The target is the regulatory protein ArsR from Burkholderiales.

Target sequence: MEDEEVVRLLAALAQPHRLRAFRALVVAGPEGLTPGVLAEQLGLPAATLSFHLKEMLHAGLIGCTRDGRHLIYRADFVRMNTLLAFLTANCCAGQPCGLTPAGDLSCDCSVGTCADPTP

Starting minibinder sequence: SLAELLYFYADMIDDEEARRAVKSAIAEYVKTGDKKAFKRAMRALMKKYPDYEDDIKWIIEVVEDAN

Predicted complex (target, then binder):
């Protein structure tokens, strides 16, 4: 993963509405959410959320697929795990230091819950 | 802008005929500012293209919230 892509992903997360939206999609897991449900959960006007979803899609933080007549937004776990792997690679000169390996947080994100013993 | 946002969501419609029809309604709304005419046109498109009902509903809500 190139430094430029890393900066782009981090910049896209560095906004309160986008962070909350991303977290909601992480909790929803592979089931994802429709934009209407997401707006309701976040308490955001449709126009505001729509702008942020566009930014997040362009940055590659999230994906969107069609399921019948529903448009479903999902967190891009593969890309997020790659980012976390980049950020935590070779930490503490290869010694354990309280970070877990990136993307291996001992949780099943498909059910939207994570039993992570180390925050 | 609002117009760019509406076209962005219209581009997610993967049926060429439906996408073109939605974009045409957006273009008319951008030109006239007539929310009532826009919503009427979009509701007709929801009936004509039921596979894109949620796409079209979302675009309507974006216009409703943009004041």
């Amino acid at each position: 993963m190139e430094d430029e892509e890393v900066v782009r992903l981090l910049a896209a997360l560095a906004q309160p509405h986008r962070l909350r939206a991303f977290r909601a999609l992480v909790v929803a897991g592979p089931e994802g959410l429709t934009p209407g449900v997401l707006a309701e959960q976040l308490g955001l006007p449709a126009a505001t959320l729509s702008f942020h979803l566009k930014e997040m899609l362009h940055a590659g933080l999230i994906g969107c697929t069609r399921d019948g007549r529903h448009l479903i937004y999902r967190a891009d776990f593969v890309r997020m795990n790659t980012l976390l792997a980049f950020l935590t690679a070779n930490c503490c000169a290869g010694q354990p230091c309280g970070l877990t390996p990136a993307g291996d947080l001992s949780c099943d994100c498909s059910v939207g819950t994570c039993a992570d013993p180390t925050p | 802008s609002l117009a760019e946002l509406l076209y962005f969501y219209a581009d997610m419609i993967d049926d060429e005929e439906a996408r073109r029809a939605v974009k045409s309604a957006i273009a008319e709304y951008v030109k006239t500012g007539d929310k009532k005419a826009f919503k009427r046109a979009m509701r007709a498109l929801m009936k004509k293209y039921p596979d894109y009902e949620d796409d079209i509903k979302w675009i309507i809500e974006v216009v409703e919230d943009a004041n």

None of these binders has been made or tested; their structures and binding effects are all predictions.

## Two smaller side chains

In the starting design, our first baseline, F8 on helix 1 rests against target K54, L57 and H58. Binder W58 on helix 4 covers target P35, G36 and A46 and hydrogen-bonds to S50. How would F8→A/W58→F change engagement with the target?

It greatly weakens predicted engagement. No reliable bound structure emerges. Both mutations remove nonpolar surface, and phenylalanine cannot donate tryptophan's hydrogen bond, so either could be responsible. The baseline stays.

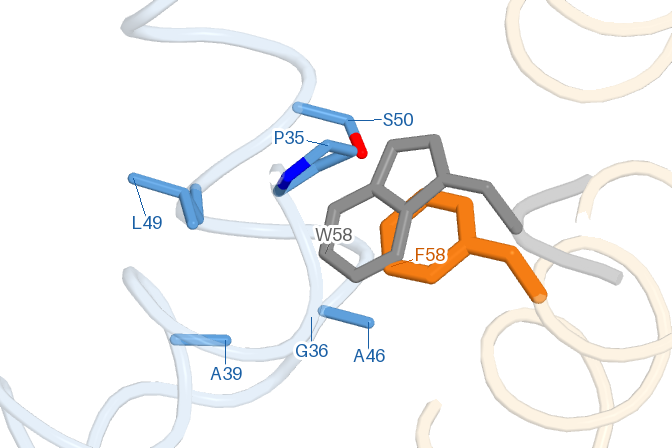
W58→F beside target P35, G36, A46 and S50, with the old side chain in gray, the new one in orange and target residues in blue. Here and below, any dashes link polar atoms that lie close in one sampled model; only those that persist from model to model count as bonds in the text.

## A shorter acid at 53

Binder E53, on helix 4, forms a salt bridge with R69 in a target loop. Does the E53→D candidate bind more tightly or more loosely than the baseline?

Neither; it is predicted to bind about as well. Aspartate keeps the salt bridge and also lies against target R69, whose long, flexible side chain probably accommodates either acid. The binder keeps E53.

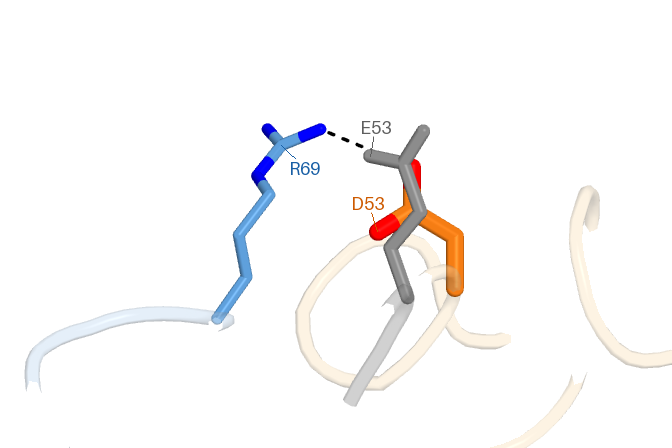
E53→D next to target R69.

## Tyrosine at 58

Binder W58 lays its double ring over target P35, G36 and A46 while hydrogen-bonding to S50. Where does W58→Y belong: stronger binder, weaker binder or no change?

Weaker binder, by prediction, and it is set aside. Its placement on the target is uncertain. Tyrosine is also aromatic and can donate a hydrogen bond, but its single ring may be unable to cover the patch and reach target S50 at once.

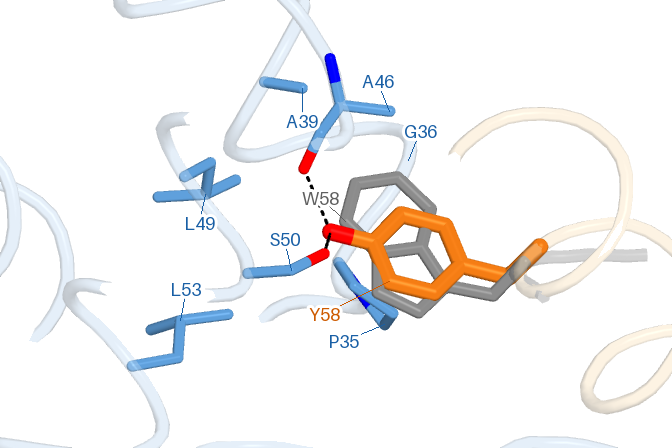
W58→Y among target P35, G36, A46, L49 and S50.

## Leucine at 55

On helix 4, binder D55 pairs its negative charge with target R66. If we introduce D55→L, does binding go down?

No, predicted binding holds steady. Leucine only grazes target R69 and L71, and the salt bridge disappears, along with the backbone hydrogen bond from binder M12 to target R66. New packing may compensate: binder Y9 meets target L71, and binder M12 meets target C64. The baseline is unchanged.

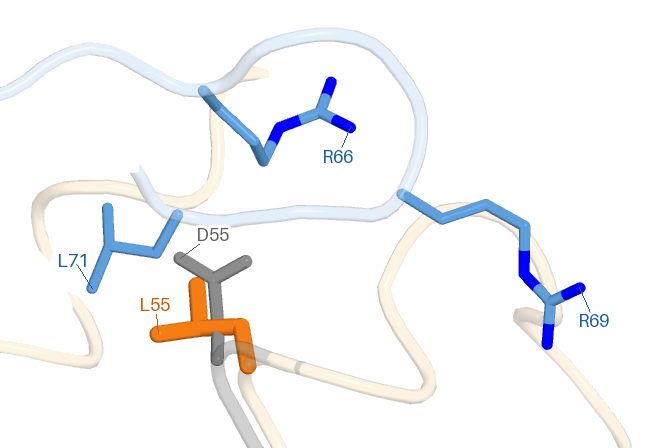
D55→L with target R66, R69 and L71.

## A ring at 5

Binder L5, on helix 1, nestles against S50, F51 and K54 of a target helix. What would L5→Y do to engagement?

It weakens computed engagement, so leucine stays. With no dependable bound arrangement, there are no new contacts to inspect. Tyrosine's longer, rigid ring and polar tip may fit poorly where two helices pack closely.

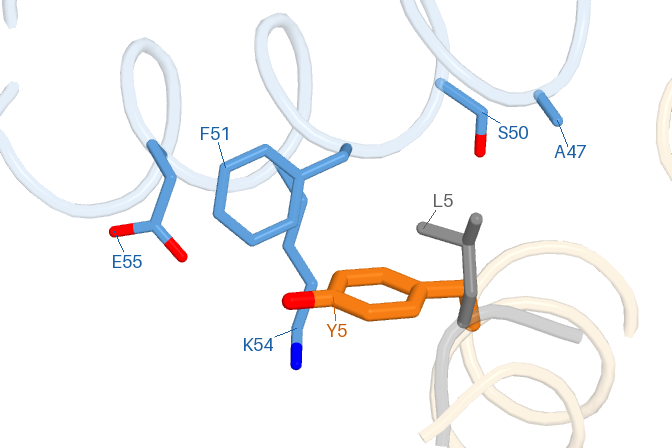
L5→Y near target S50, F51 and K54.

## Histidine at 9

Binder Y9, also on helix 1, leans on target S50 and hydrogen-bonds to its backbone. Would Y9→H hold the target more tightly or more loosely?

Far more tightly, according to the prediction, and this candidate becomes the baseline. Histidine still touches target S50, but now hydrogen-bonds to its side chain. Elsewhere, binder M12 gains contact with target C64, while binder D54 loses contact with target R69. The smaller ring probably places a nitrogen well for the serine hydroxyl and lets the helices settle together.

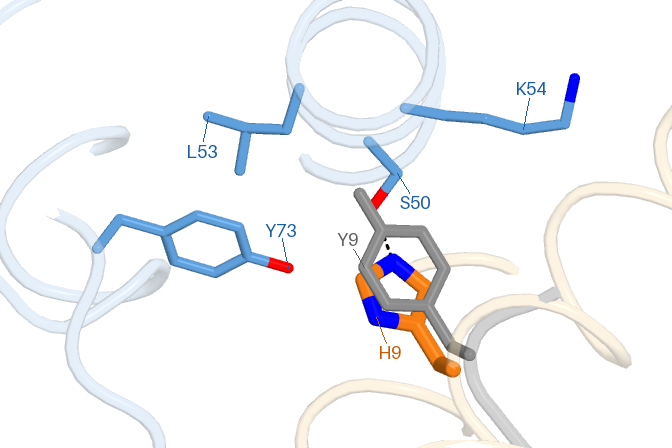
Y9→H with target S50, L53, K54 and Y73.

## Valine at 55

In this baseline, binder D55 touches target L71 as well as forming its salt bridge with R66. Is D55→V a stronger binder, a weaker binder or no different?

A much weaker binder in the model, so it is dropped. Valine contacts target R66 and L71 without pairing charges, and binder W58 loses touch with target A39. Some contacts appear too: binder H9 hydrogen-bonds to target Y73, the backbone of binder D51 bonds to target R66, and binder D54 rests on target H70.

Lost charge seems an incomplete explanation, since leucine is tolerated here, albeit in the earlier baseline. Valine branches next to the backbone and may suit this stretch of helix less well.

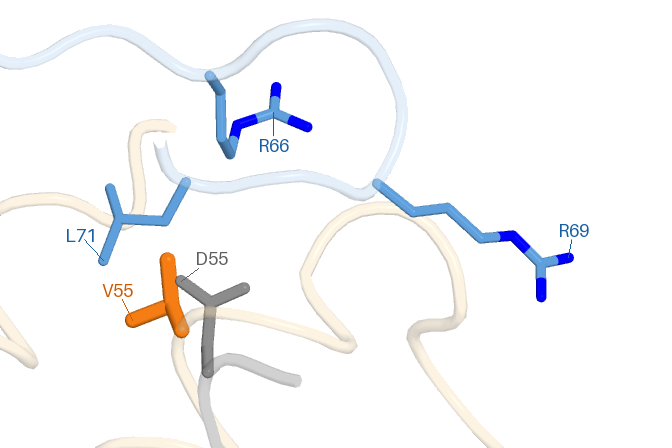
D55→V beside target R66, R69 and L71.

## Leucine at 52, serine at 62

Binder Y52 reaches from a loop to lie against target R66, while binder V62 on helix 4 covers target A46 and A47. Does binding fall with Y52→L/V62→S?

Yes, predicted binding drops sharply, and neither mutation is kept. No convincing complex forms in the model. Leucine lacks a flat face for the arginine, and small, polar serine may cover the alanines poorly, but this candidate cannot separate the two effects.

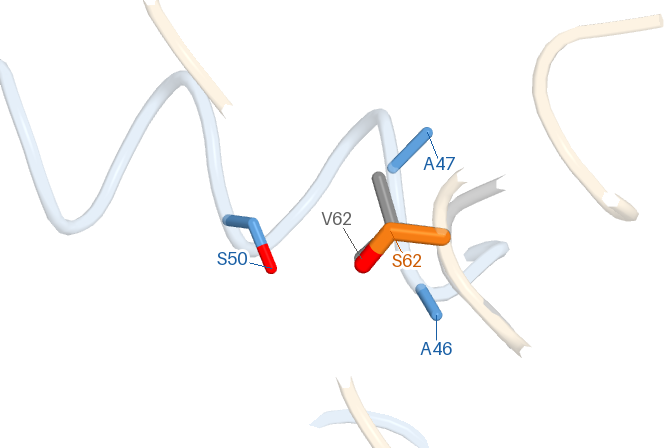
V62→S opposite target A46, A47 and S50.

## Serine at 65

Near the end of helix 4, binder D65 touches target P45 and A46 and hydrogen-bonds to the A46 backbone. How does D65→S affect engagement?

It strengthens predicted engagement and joins the baseline. Serine retains the packing and bonds to the backbones of both target A46 and A47. These residues begin a helix, where backbone NH groups lack their usual partners, so a compact hydroxyl plausibly suits the spot.

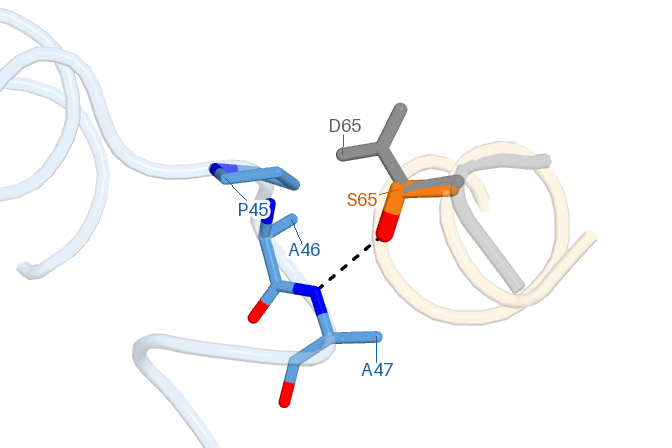
D65→S with target P45, A46 and A47.

## Histidine at 12

Binder M12, on helix 1, sits against target C64 and L71, and its backbone hydrogen-bonds to target R66. Is binding tighter or looser with M12→H?

Neither; computed binding is about the same, and methionine stays. Histidine preserves those contacts, which suggests some freedom of side chain here. Binder D51 takes over from binder E53 as the salt-bridge partner of target R69, and binder L5 loses contact with target K54.

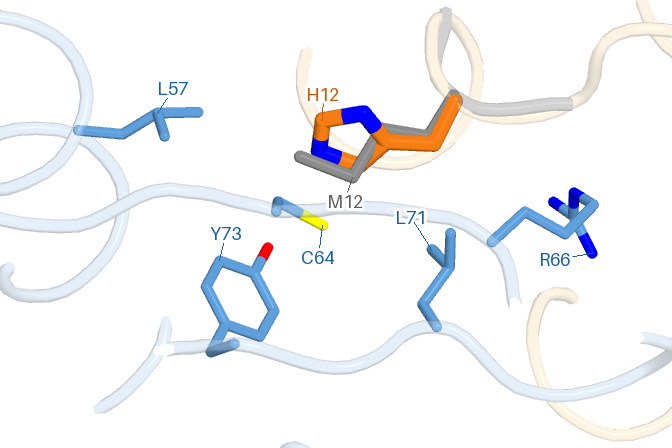
M12→H among target C64, R66 and L71.

## Two swaps that preserve charge

Binder K48, on helix 3, has no lasting contact with the target, whereas binder D54 on helix 4 hydrogen-bonds to target H70. Which bin fits K48→R/D54→E: stronger, weaker or unchanged?

Stronger, by prediction, and both mutations enter the baseline. Binder R48 still makes no steady contact, while E54 keeps the hydrogen bond and adds packing against target H70. Target R69 switches its salt bridge from binder E53 to binder D51, and binder D55 leaves target L71. Glutamate's extra reach is a plausible cause, but neither mutation is tried alone.

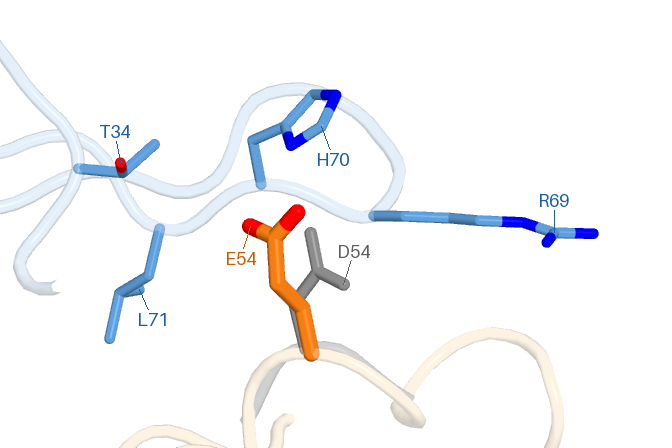
D54→E near target T34, R69, H70 and L71.

## Phenylalanine at 54

Binder E54 now both touches and hydrogen-bonds to target H70. If we make E54→F, does binding drop?

No, it is expected to hold steady. Phenylalanine lies against target R69 and H70, perhaps making up in surface contact for the missing hydrogen bond. Target R69 returns from binder D51 to binder E53, and binder D55 regains target L71. The baseline keeps glutamate.

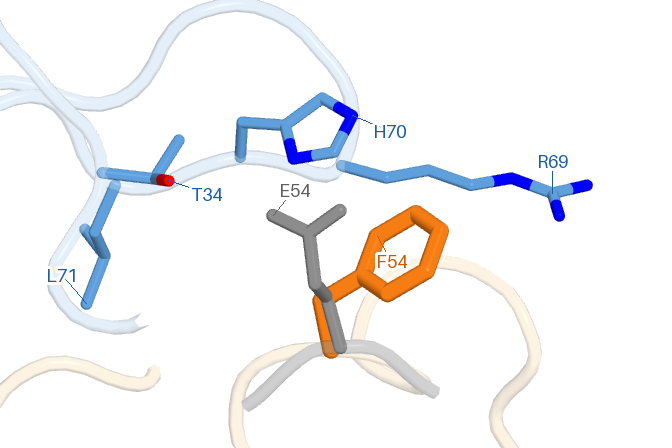
E54→F alongside target R69 and H70.

## Glycine at 57

Binder K57 lies on helix 4 but has no consistent partner on the target. How would K57→G alter engagement?

It leaves modelled engagement essentially unchanged and is not adopted. Glycine makes no steady contact either. Although it often destabilizes helices, this position appears to tolerate it.

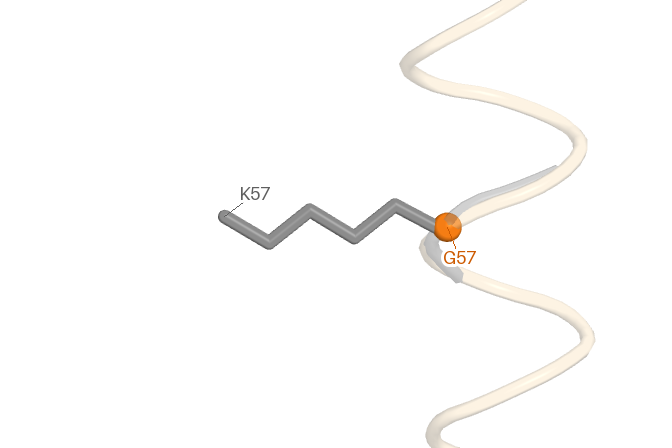
K57→G, with no target residue near enough to show.

## Histidine at 52

The ring of binder Y52 rests on target R66. Does the Y52→H candidate bind more tightly or more loosely than the baseline?

More loosely, the prediction says, so tyrosine stays. Histidine keeps no stable contact with the target. Tyrosine's larger, electron-rich ring is probably a better surface for arginine's positive charge.

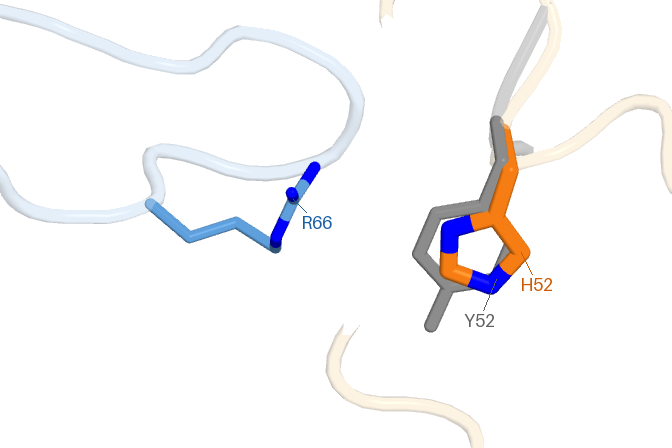
Y52→H next to target R66.

## Glycine at 55, lysine at 62

Binder D55 forms a salt bridge with target R66, and binder V62 sits over target A46 and A47. Should D55→G/V62→K be filed under stronger, weaker or no change?

Much weaker in predicted binding, and the baseline stands. The candidate has no trustworthy bound position. Glycine removes the charge and may loosen the helix, while lysine brings a long, charged chain to a small nonpolar patch. Either or both could matter.

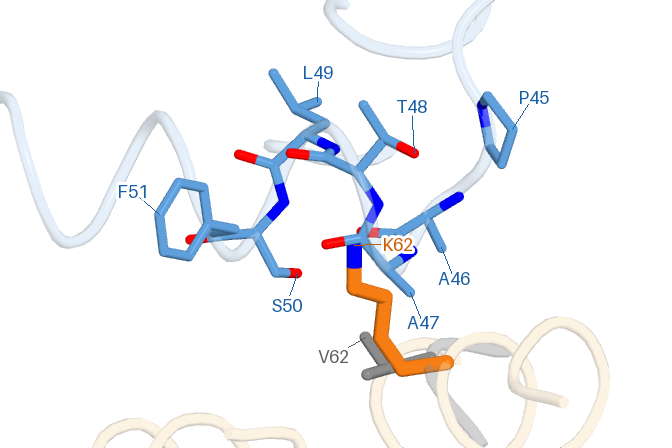
V62→K, overlaid on the earlier design's pose, near target A46, A47 and S50.

## Glutamine at 58, leucine at 65

Binder W58 now spans target P35, G36, A39, A46 and L49 and hydrogen-bonds to S50. Binder S65 touches target P45 and bonds to the backbones of A46 and A47. Does W58→Q/S65→L lower binding?

Yes, computed binding falls steeply, and the pair is discarded. No clear docking arrangement remains. Glutamine probably cannot replace the broad ring, and leucine has no hydroxyl to offer the target backbone, though their separate costs are unknown.

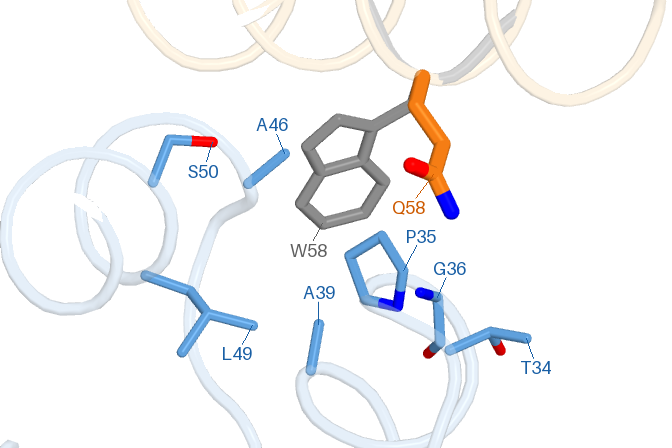
W58→Q, overlaid on the earlier design's pose, with target P35, G36, A39, A46, L49 and S50.

## Two mutations in helix 2

Neither A25 nor K31, on the binder's helix 2, is in regular contact with the target. What does A25→V/K31→R do to engagement?

Predicted engagement stays about the same, and the baseline is retained. The new side chains make no steady contact either, which likely explains the result.

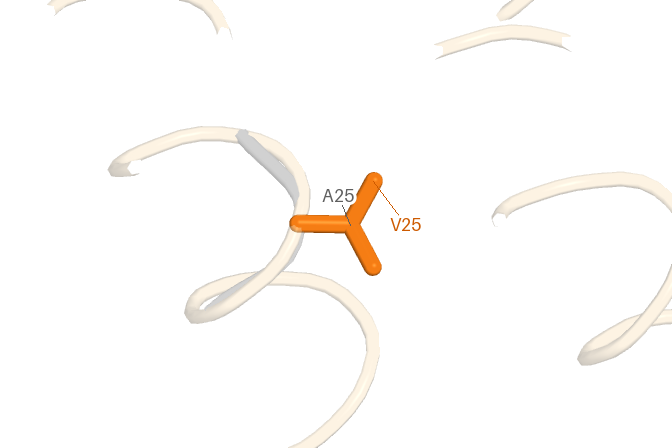
A25→V, with no target residue close enough to draw.

## What ArsR wants from a binder

The best design carries Y9→H/K48→R/D54→E/D65→S. It has a confidently modelled interface and is predicted to bind far better than the starting design.

Final sequence: SLAELLYFHADMIDDEEARRAVKSAIAEYVKTGDKKAFKRAMRALMKRYPDYEEDIKWIIEVVESAN

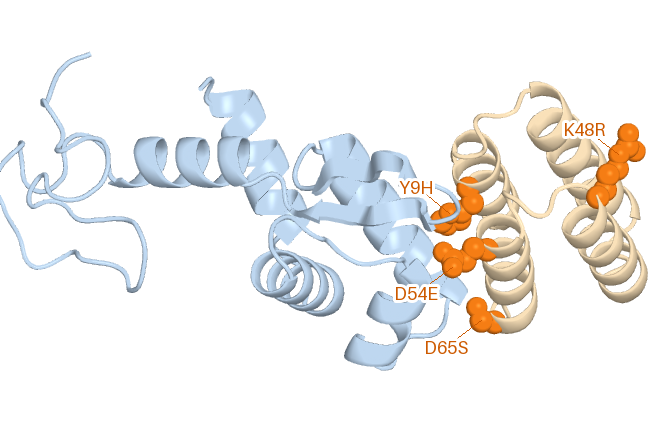
The final complex, with the target in pale blue, the binder in pale orange and side chains that differ from the start as orange spheres.

The predictions favor an interface carried by binder helices 1 and 4. On helix 1, they favor histidine at 9 to hydrogen-bond with target S50, and leucine over tyrosine at 5. Binder F8 and M12 supply nonpolar packing, although histidine also serves at 12.

On helix 4, they favor tryptophan at 58 across the patch around target P35 and A46, and serine at 65 against the backbone of target A46 and A47. Binder V62 offers those alanines a compact nonpolar partner, though it is only ever changed alongside another residue.

Around target R66, R69 and H70, the favored binder has tyrosine at 52, glutamate at 54 (introduced together with R48) and aspartate at 55. Individual charges here seem negotiable, since phenylalanine at 54 and leucine at 55 are each tolerated. The predictions argue against valine at 55, histidine at 52 and smaller replacements for binder W58, and show no gain from the mutations tried at binder positions 25, 31 and 57.